A tyrosine on one of the target's strands is the most distinctive residue of this site, offering both an aromatic face and a hydroxyl. The target is protein-L-isoaspartate O-methyltransferase from Saprospira, and the binder is an 87-residue minibinder.

Target sequence: MQDTYRHKGMRRKLLQQLQKNAAFRPEVLAAIGSLPRHFFVDSAFEELAYKDQALPIGGGQTLSQPSTVAWQCSLLELSAGQRILEIGTGSGYQAAILQRMGAELDTYERQEALQLAAKKRFDALKLENLRSYFGDASELPLAEPPYDGILMSCAAEQIPKQLLARLKIGGRMVLPLLYQEQQRMFVVERKGEKTFEYEDCGPCRFVPFLKGALPVQRK

Starting binder: MKKKLVLRPIKIVVDEDDPLYKITFRLSEEDDDDDDNAIDFSVELSKPEQLLLYKIVSAYLKNNDDDDDDFKFAMDLYYMFSFVFGL

This is the structural model for those sequences.
């Protein structure tokens, strides 16, 4: 797959649009401008990759709108070198954005087909300091040191306390929360050992967080 | 021309060892595109006061279904308490 002059032109036009939103941090926009988003979509949707819209990626999952990616990544307030956990690798696009922003990233995907496809993209783009895992992060004892930030790419019905316990003091978790039929983007900042700050950042729309890892045919 | 101001809860600080929780509210214009015109302020509530406020808001919502500013404010408080406290 190539990153042609036409793709770069479409990406630049997308950036001009995203730059109008003061909530999007310049370093996030720089990362978006440096990555070929069309590598992360099905080839049937290549021409739509730089429109600000969500795109299907298989397994009932979607690649979020560029503006949603910019918003979530901006809310993390990531500094280069920080350890970040992402729940819901999906296509791998947001993981690549975080890596380009300088994160040391662990990313988990519960659907094996999606995880394998994303890993191929990471390898093709030679993204370093990025570890891709298949599984439910709540079931895997893999996070040795705590994280500076946690980002969830799917809506949870509750704040996942087991993930909050993995935040460093000063760390931020960015997640969509679903209650009844409304979704709100939340930032949770760990202010101390037992002190958390919860901020409602406004309405959003994400696919639901599904329980556990995707069942493999067992019998 | 003066636009309508709306009030909503935006932030709660929870410290498991502190009997007082800080709730931050934002007062801003209805079409909140402006970052510079909003006013944020905080109050501290004891645990009994938080529980009472949750009960009052819950009862209000159960007995009202108007889509006015009071209902929207009560709903925002209800969701914030529900998400943060697992209620």
């Amino acid at each position: 797959m190539q990153d042609t002059y036409r793709h770069k032109g479409m990406r630049r036009k997308l950036l001009q649009q995203l730059q109008k939103n003061a909530a999007f941090r310049p370093e996030v926009l720089a990362a978006i401008g440096s990555l070929p988003r069309h590598f992360f979509v099905d080839s049937a949707f290549e021409e739509l990759a730089y429109k600000d819209q969500a795109l299907p990626i298989g397994g009932g999952q979607t690649l979020s709108q560029p503006s949603t990616v910019a918003w979530q990544c901006s809310l993390l307030e990531l500094s280069a070198g920080q350890r970040i956990l992402e729940i819901g690798t999906g296509s791998g696009y947001q993981a690549a954005i975080l890596q380009r922003m300088g994160a040391e990233l662990d990313t988990y995907e519960r659907q094996e087909a999606l995880q394998l496809a994303a890993k191929k993209r990471f390898d093709a783009l030679k993204l370093e300091n990025l570890r891709s895992y298949f599984g439910d992060a709540s079931e895997l004892p893999l996070a040795e040191p705590p994280y500076d930030g946690i980002l969830m790419s799917c809506a949870a019905e509750q704040i996942p306390k087991q993930l909050l316990a993995r935040l460093k003091i000063g760390g931020r978790m960015v997640l969509p929360l679903l209650y009844q039929e409304q979704q709100r983007m939340f930032v949770v900042e760990r202010k101390g050992e037992k002190t958390f700050e919860y901020e409602d950042c406004g309405p959003c729309r994400f696919v639901p967080f599904l329980k556990g890892a995707l069942p493999v045919q067992r019998k | 021309m003066k636009k309508k101001l709306v009030l909503r809860p935006i932030k709660i600080v929870v410290d498991e060892d502190d009997p007082l929780y800080k709730i931050t509210f934002r007062l801003s214009e209805e079409d909140d595109d402006d970052d510079d015109n909003a006013i944020d302020f905080s109050v501290e509530l004891s645990k009994p006061e938080q529980l009472l406020l949750y009960k009052i808001v819950s009862a209000y919502l159960k007995n009202n279904d108007d889509d006015d500013d009071d209902f929207k404010f009560a709903m925002d408080l209800y969701y914030m308490f529900s998400f943060v406290f697992g209620l």

That tyrosine is Tyr179, and the binder's second helix rests against it. The binder's first strand pairs with the target's backbone from Lys194 to Asp200. Below, residues numbered above 150 are the target's, and the rest are the binder's. All structures, and all verdicts on whether an edit helps binding, come from computation rather than measurement. Each design is compared with the working design, the best so far.

## Design 1: I10M

The binder's Ile10 makes a backbone hydrogen bond with the target's Asp200. With I10M, the ranking is essentially unchanged, and the edit is not kept. Met10 makes the same bond, which needs no particular side chain, while Lys11 loses its salt bridge to Glu197.

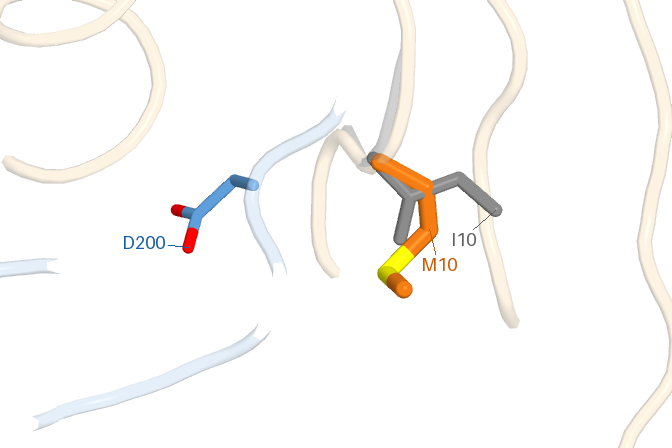
I10M beside the target's Asp200, with the old side chain in gray, the new one in orange and target residues in blue. Only one of the repeated predictions is pictured each time, with dashes for its possible hydrogen bonds; the text counts only contacts that most of the models share.

## Design 2: I12R/F83M

Ile12 pairs with the backbone of Tyr198, and Phe83 lies against Leu177, Leu178, Tyr179 and Phe186. The design comes out far behind in the prediction and is dropped. The binder cannot be placed reliably. A new charge on the strand or the loss of an aromatic ring could each be responsible.

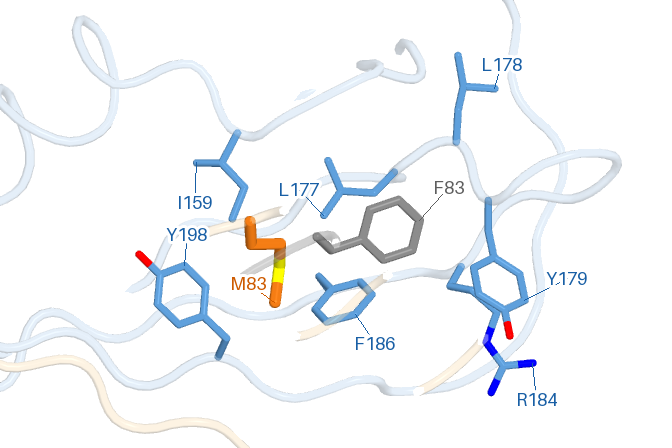
F83M among the target's Leu177, Leu178, Tyr179 and Phe186.

## Design 3: R8H/S82F

Arg8 sits near the like-charged Arg184, while Ser82 has no lasting contact with the target. The modelled interaction stays about as strong, so the working design stands. His8 makes no consistent contact and Phe82 reaches Tyr179, but Lys11 loses its salt bridge. The gains and losses may cancel.

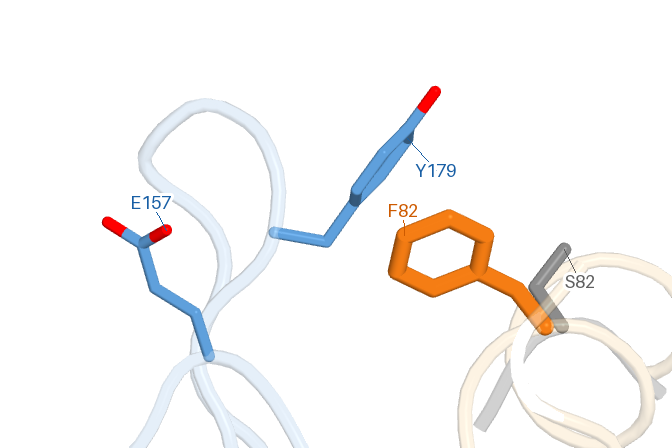
S82F with the target's Glu157 and Tyr179.

## Design 4: K11R/Y78F

Lys11 lies against Glu197 and Glu199, forming a salt bridge with the first. Tyr78 touches Tyr179 and hydrogen-bonds to it. This pair ranks higher and becomes the working design. Arg11 bridges both glutamates, and Phe78 keeps the ring contact without the hydrogen bond. Either edit could supply the gain.

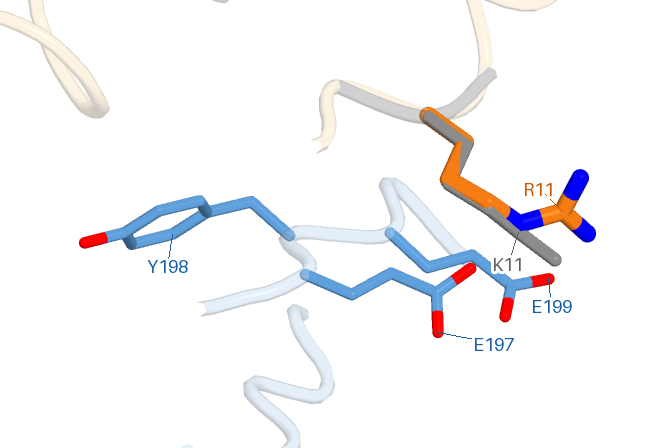
K11R with the target's Glu197, Tyr198 and Glu199.

## Design 5: I12K

Only Ile12, the backbone partner of Tyr198, changes here. The edit is predicted to destabilize the complex severely and is discarded. No dependable binding arrangement emerges. Lysine can make the same backbone bonds, so the likely trouble is a charged side chain where a nonpolar one is needed.

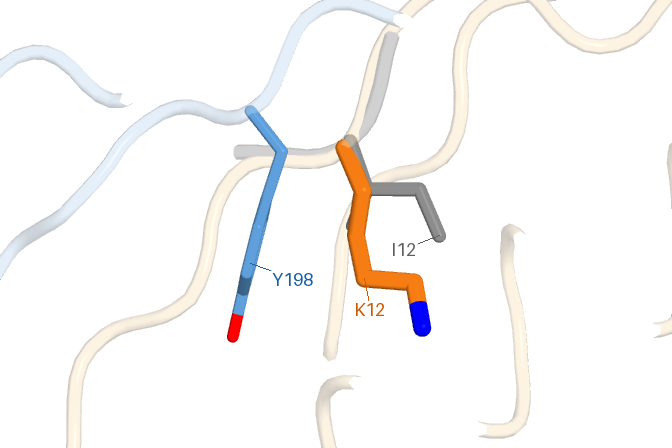
I12K beside the target's Tyr198.

## Design 6: I10V/R11K

Ile10 pairs with Asp200, and Arg11 forms salt bridges with Glu197 and Glu199. The design comes out ahead in the prediction, and both edits are carried forward. Val10 keeps the backbone bond, while the restored Lys11 touches both glutamates without a salt bridge. The contacts do not explain the gain, though valine's preference for strands may contribute.

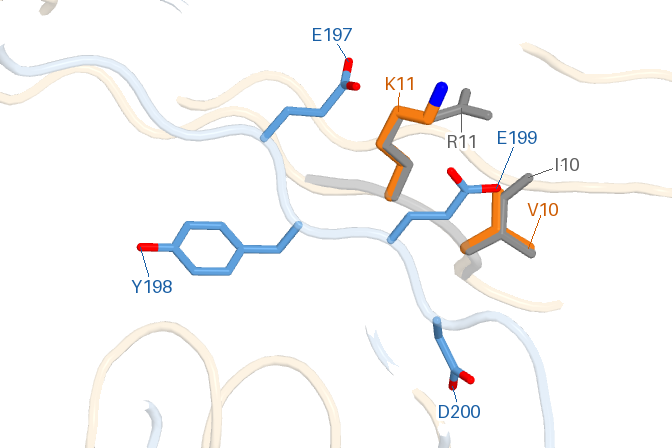
I10V/R11K along the target's Glu197, Tyr198, Glu199 and Asp200.

## Design 7: Y79L

In the working design, the helix residue Tyr79 touches only Tyr179. Y79L is predicted to stabilize the complex and is adopted. Leu79 contacts Tyr179, Gln182 and Arg184, although Met80 leaves Phe186 and Asp200. Leucine probably fits among these side chains more easily than a rigid ring does.

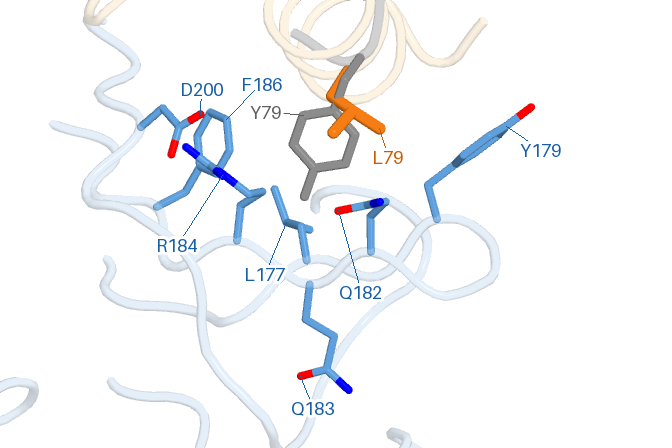
Y79L near the target's Tyr179, Gln182 and Arg184.

## Design 8: I12Y

Ile12 now rests its side chain on Tyr198 as well as pairing with its backbone. With I12Y, the modelled interaction gets weaker, so isoleucine stays. Tyr12 retains the backbone bond but not the side-chain contact, and Met80 returns to Phe186. The ring may be too bulky for this position.

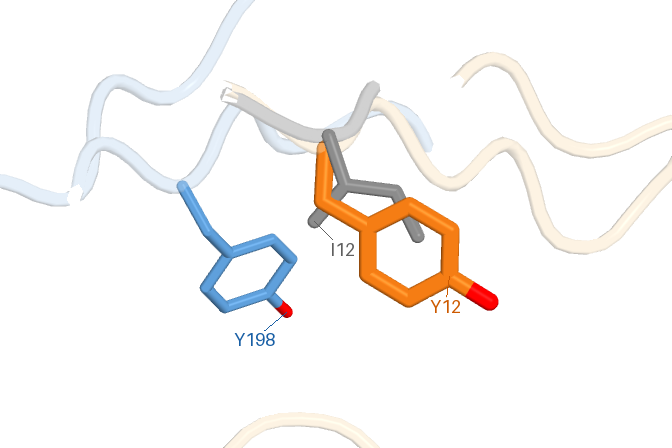
I12Y next to the target's Tyr198.

## Design 9: I12W/D15Q

Ile12 contacts Tyr198, and Asp15 touches and hydrogen-bonds to Thr195. The design ranks far lower and is set aside. Its position on the target is too uncertain to read contacts from. Tryptophan's bulk would fit the tyrosine result, but D15Q may share the blame.

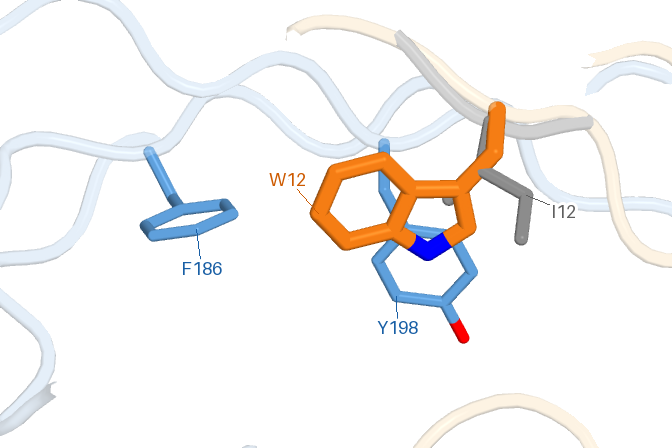
I12W with the target's Phe186 and Tyr198.

## Design 10: F83Y

Phe83 nestles among Leu177, Leu178, Tyr179, Arg184 and Phe186. Adding a hydroxyl puts the design behind in the prediction, and phenylalanine is retained. Tyr83 gains a hydrogen bond to the backbone of Tyr179 but loses Arg184. Leu79 also leaves Gln182, and Arg8 approaches the like-charged Arg184. The new bond apparently cannot repay the disturbed packing.

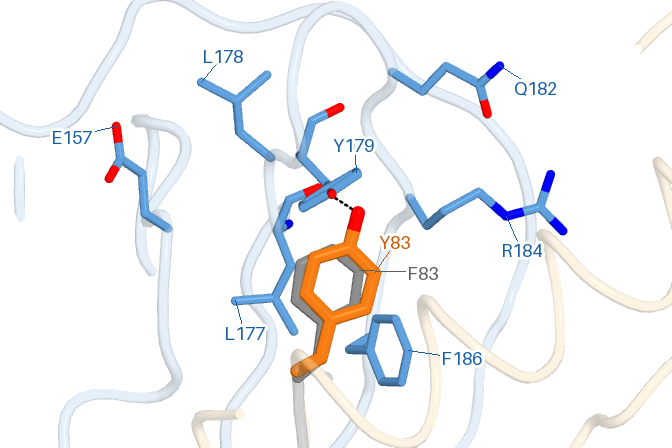
F83Y among the target's Leu177, Leu178, Tyr179, Arg184 and Phe186.

## Design 11: V14D/E16D

Val14 pairs with the backbone of Phe196 and touches Tyr198. Glu16, in the following loop, lies against Lys194 and bonds to its backbone. These edits are predicted to destabilize the complex greatly, and neither is kept. The model finds no convincing placement. Aspartate suits both strands and aromatic neighbors poorly, making V14D the likelier cause, though it is not tested alone.

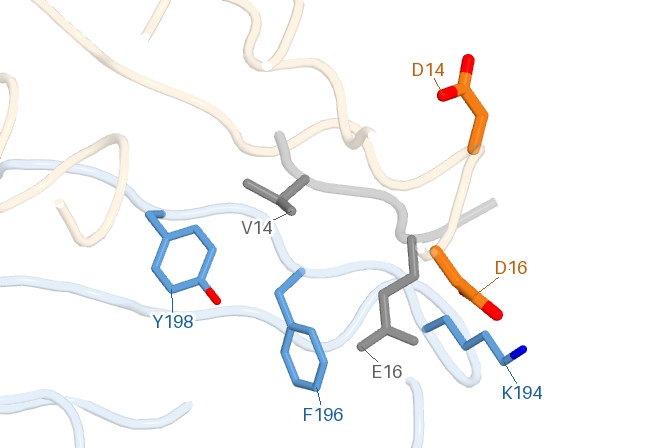
V14D/E16D overlaid on the working design's pose, with the target's Lys194, Phe196 and Tyr198.

## Design 12: F78Y/F83G

Phe78 touches Tyr179, and Phe83 fills the patch between Leu177 and Phe186. The modelled interaction gets much weaker, leaving the working design in place. Tyr78 still touches Tyr179, but Gly83 makes only a backbone hydrogen bond with Ile159. Losing all of the Phe83 ring's packing is the most plausible cost.

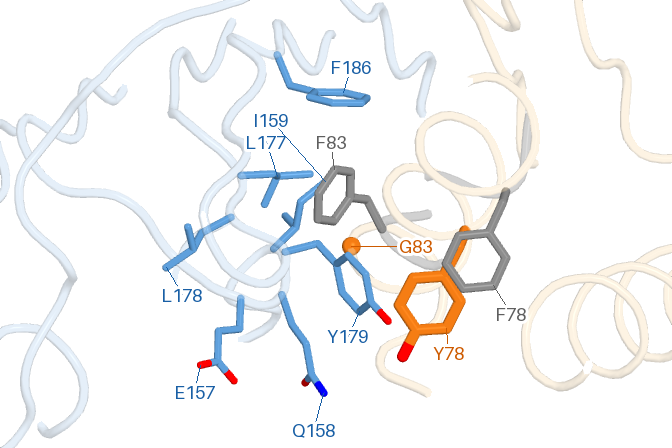
F78Y/F83G with the target's Ile159, Leu177, Leu178, Tyr179 and Phe186.

## Design 13: K11H

Lys11 lies across Glu197 and Glu199. Histidine here ranks far lower and is rejected. His11 touches both glutamates and even hydrogen-bonds to Glu197, so the contacts alone do not explain the drop. Unlike lysine and arginine, histidine is mostly uncharged, and this acidic patch probably favors a full positive charge.

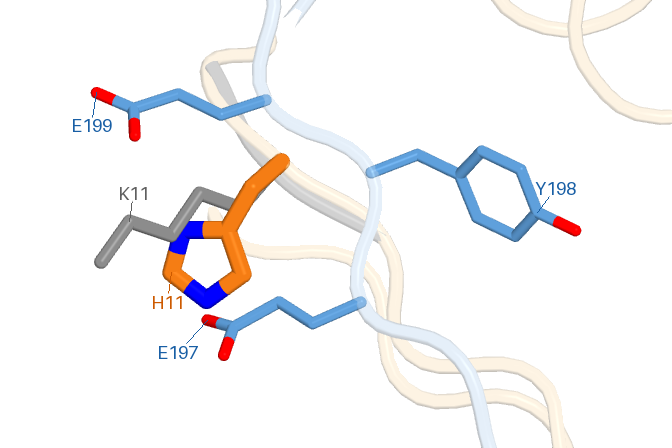
K11H with the target's Glu197, Tyr198 and Glu199.

## Design 14: V10L/L79P

Val10 pairs with Asp200, while Leu79 contacts Tyr179, Gln182 and Arg184. The pair falls far behind in the prediction and is not carried forward. Leu10 preserves the backbone bond, but Pro79 touches only Tyr179, and Phe83 loses Arg184. Proline lacks the amide hydrogen that a helix relies on, so it is the main suspect.

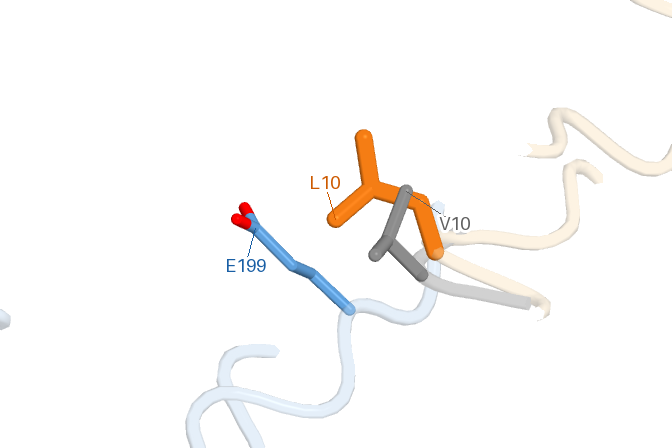
V10L near the target's Glu199.

## Design 15: D15M/F78Y

Asp15 hydrogen-bonds to Thr195, and Phe78 rests on Tyr179. The modelled interaction weakens sharply, and both edits are dropped. Met15 touches Thr195 without the hydrogen bond, Tyr78 gains one to Tyr179, and Phe83 loses Arg184. The missing bond at position 15 may matter, but the two edits cannot be separated.

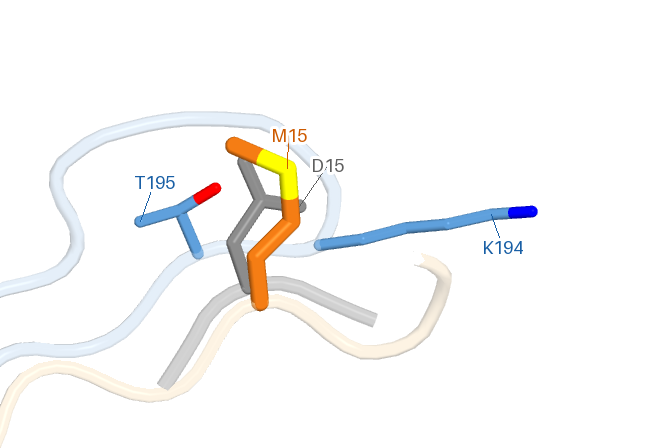
D15M beside the target's Lys194 and Thr195.

## Design 16: I12L

Ile12 meets Tyr198 through both backbone and side chain. I12L comes out ahead in the prediction and is kept. Leu12 retains only the backbone bond, while Lys11 regains its salt bridge to Glu197 and Met75 reaches Gln182. Since Tyr12 also lost the side-chain contact, that contact alone cannot decide the outcome. Leucine's shape may let the surrounding interface settle better.

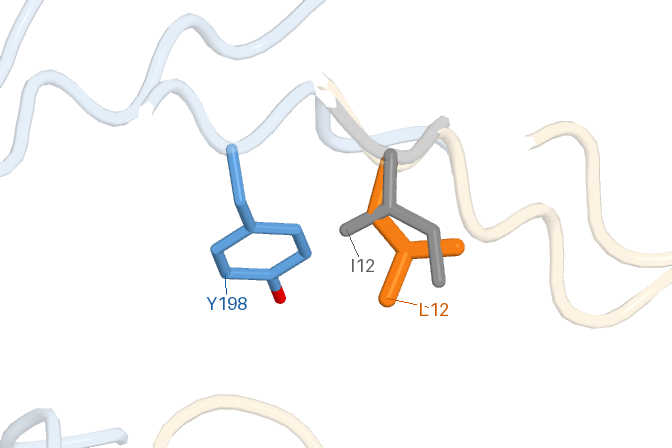
I12L beside the target's Tyr198.

## What the target wants

Design 16 is the best overall. It carries I10V/I12L/Y78F/Y79L, has a confidently modelled interface and ranks far higher than the start.

Final binder: MKKKLVLRPVKLVVDEDDPLYKITFRLSEEDDDDDDNAIDFSVELSKPEQLLLYKIVSAYLKNNDDDDDDFKFAMDLFLMFSFVFGL

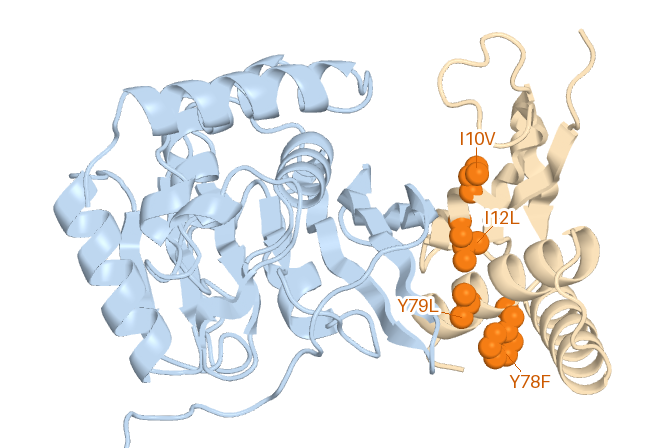
The final complex, with the target in pale blue, the binder in pale orange and the side chains that differ from the start as orange spheres.

On the strand, the predictions favor backbone pairing from binder positions 10, 12, 14 and 16 to the target's Asp200, Tyr198, Phe196 and Lys194. Position 12 wants a medium-sized aliphatic side chain, preferably leucine, and position 11 wants a positive charge facing Glu197 and Glu199. Valine at 10 and 14 and aspartate at 15 belong to the best design, though the evidence for them comes from paired edits.

On the helix, the predictions favor nonpolar packing around Tyr179. Phe83 reaches across to Leu177, Leu178 and Phe186, Leu79 extends to Gln182 and Arg184, and Phe78 adds a ring contact.

They disfavor charged or aromatic side chains at 12, histidine at 11 and tyrosine at 83. They probably also disfavor aspartate at 14, proline at 79 and loss of the ring at 83. An extra hydrogen bond appears not to be worth sacrificing good packing or a complementary charge.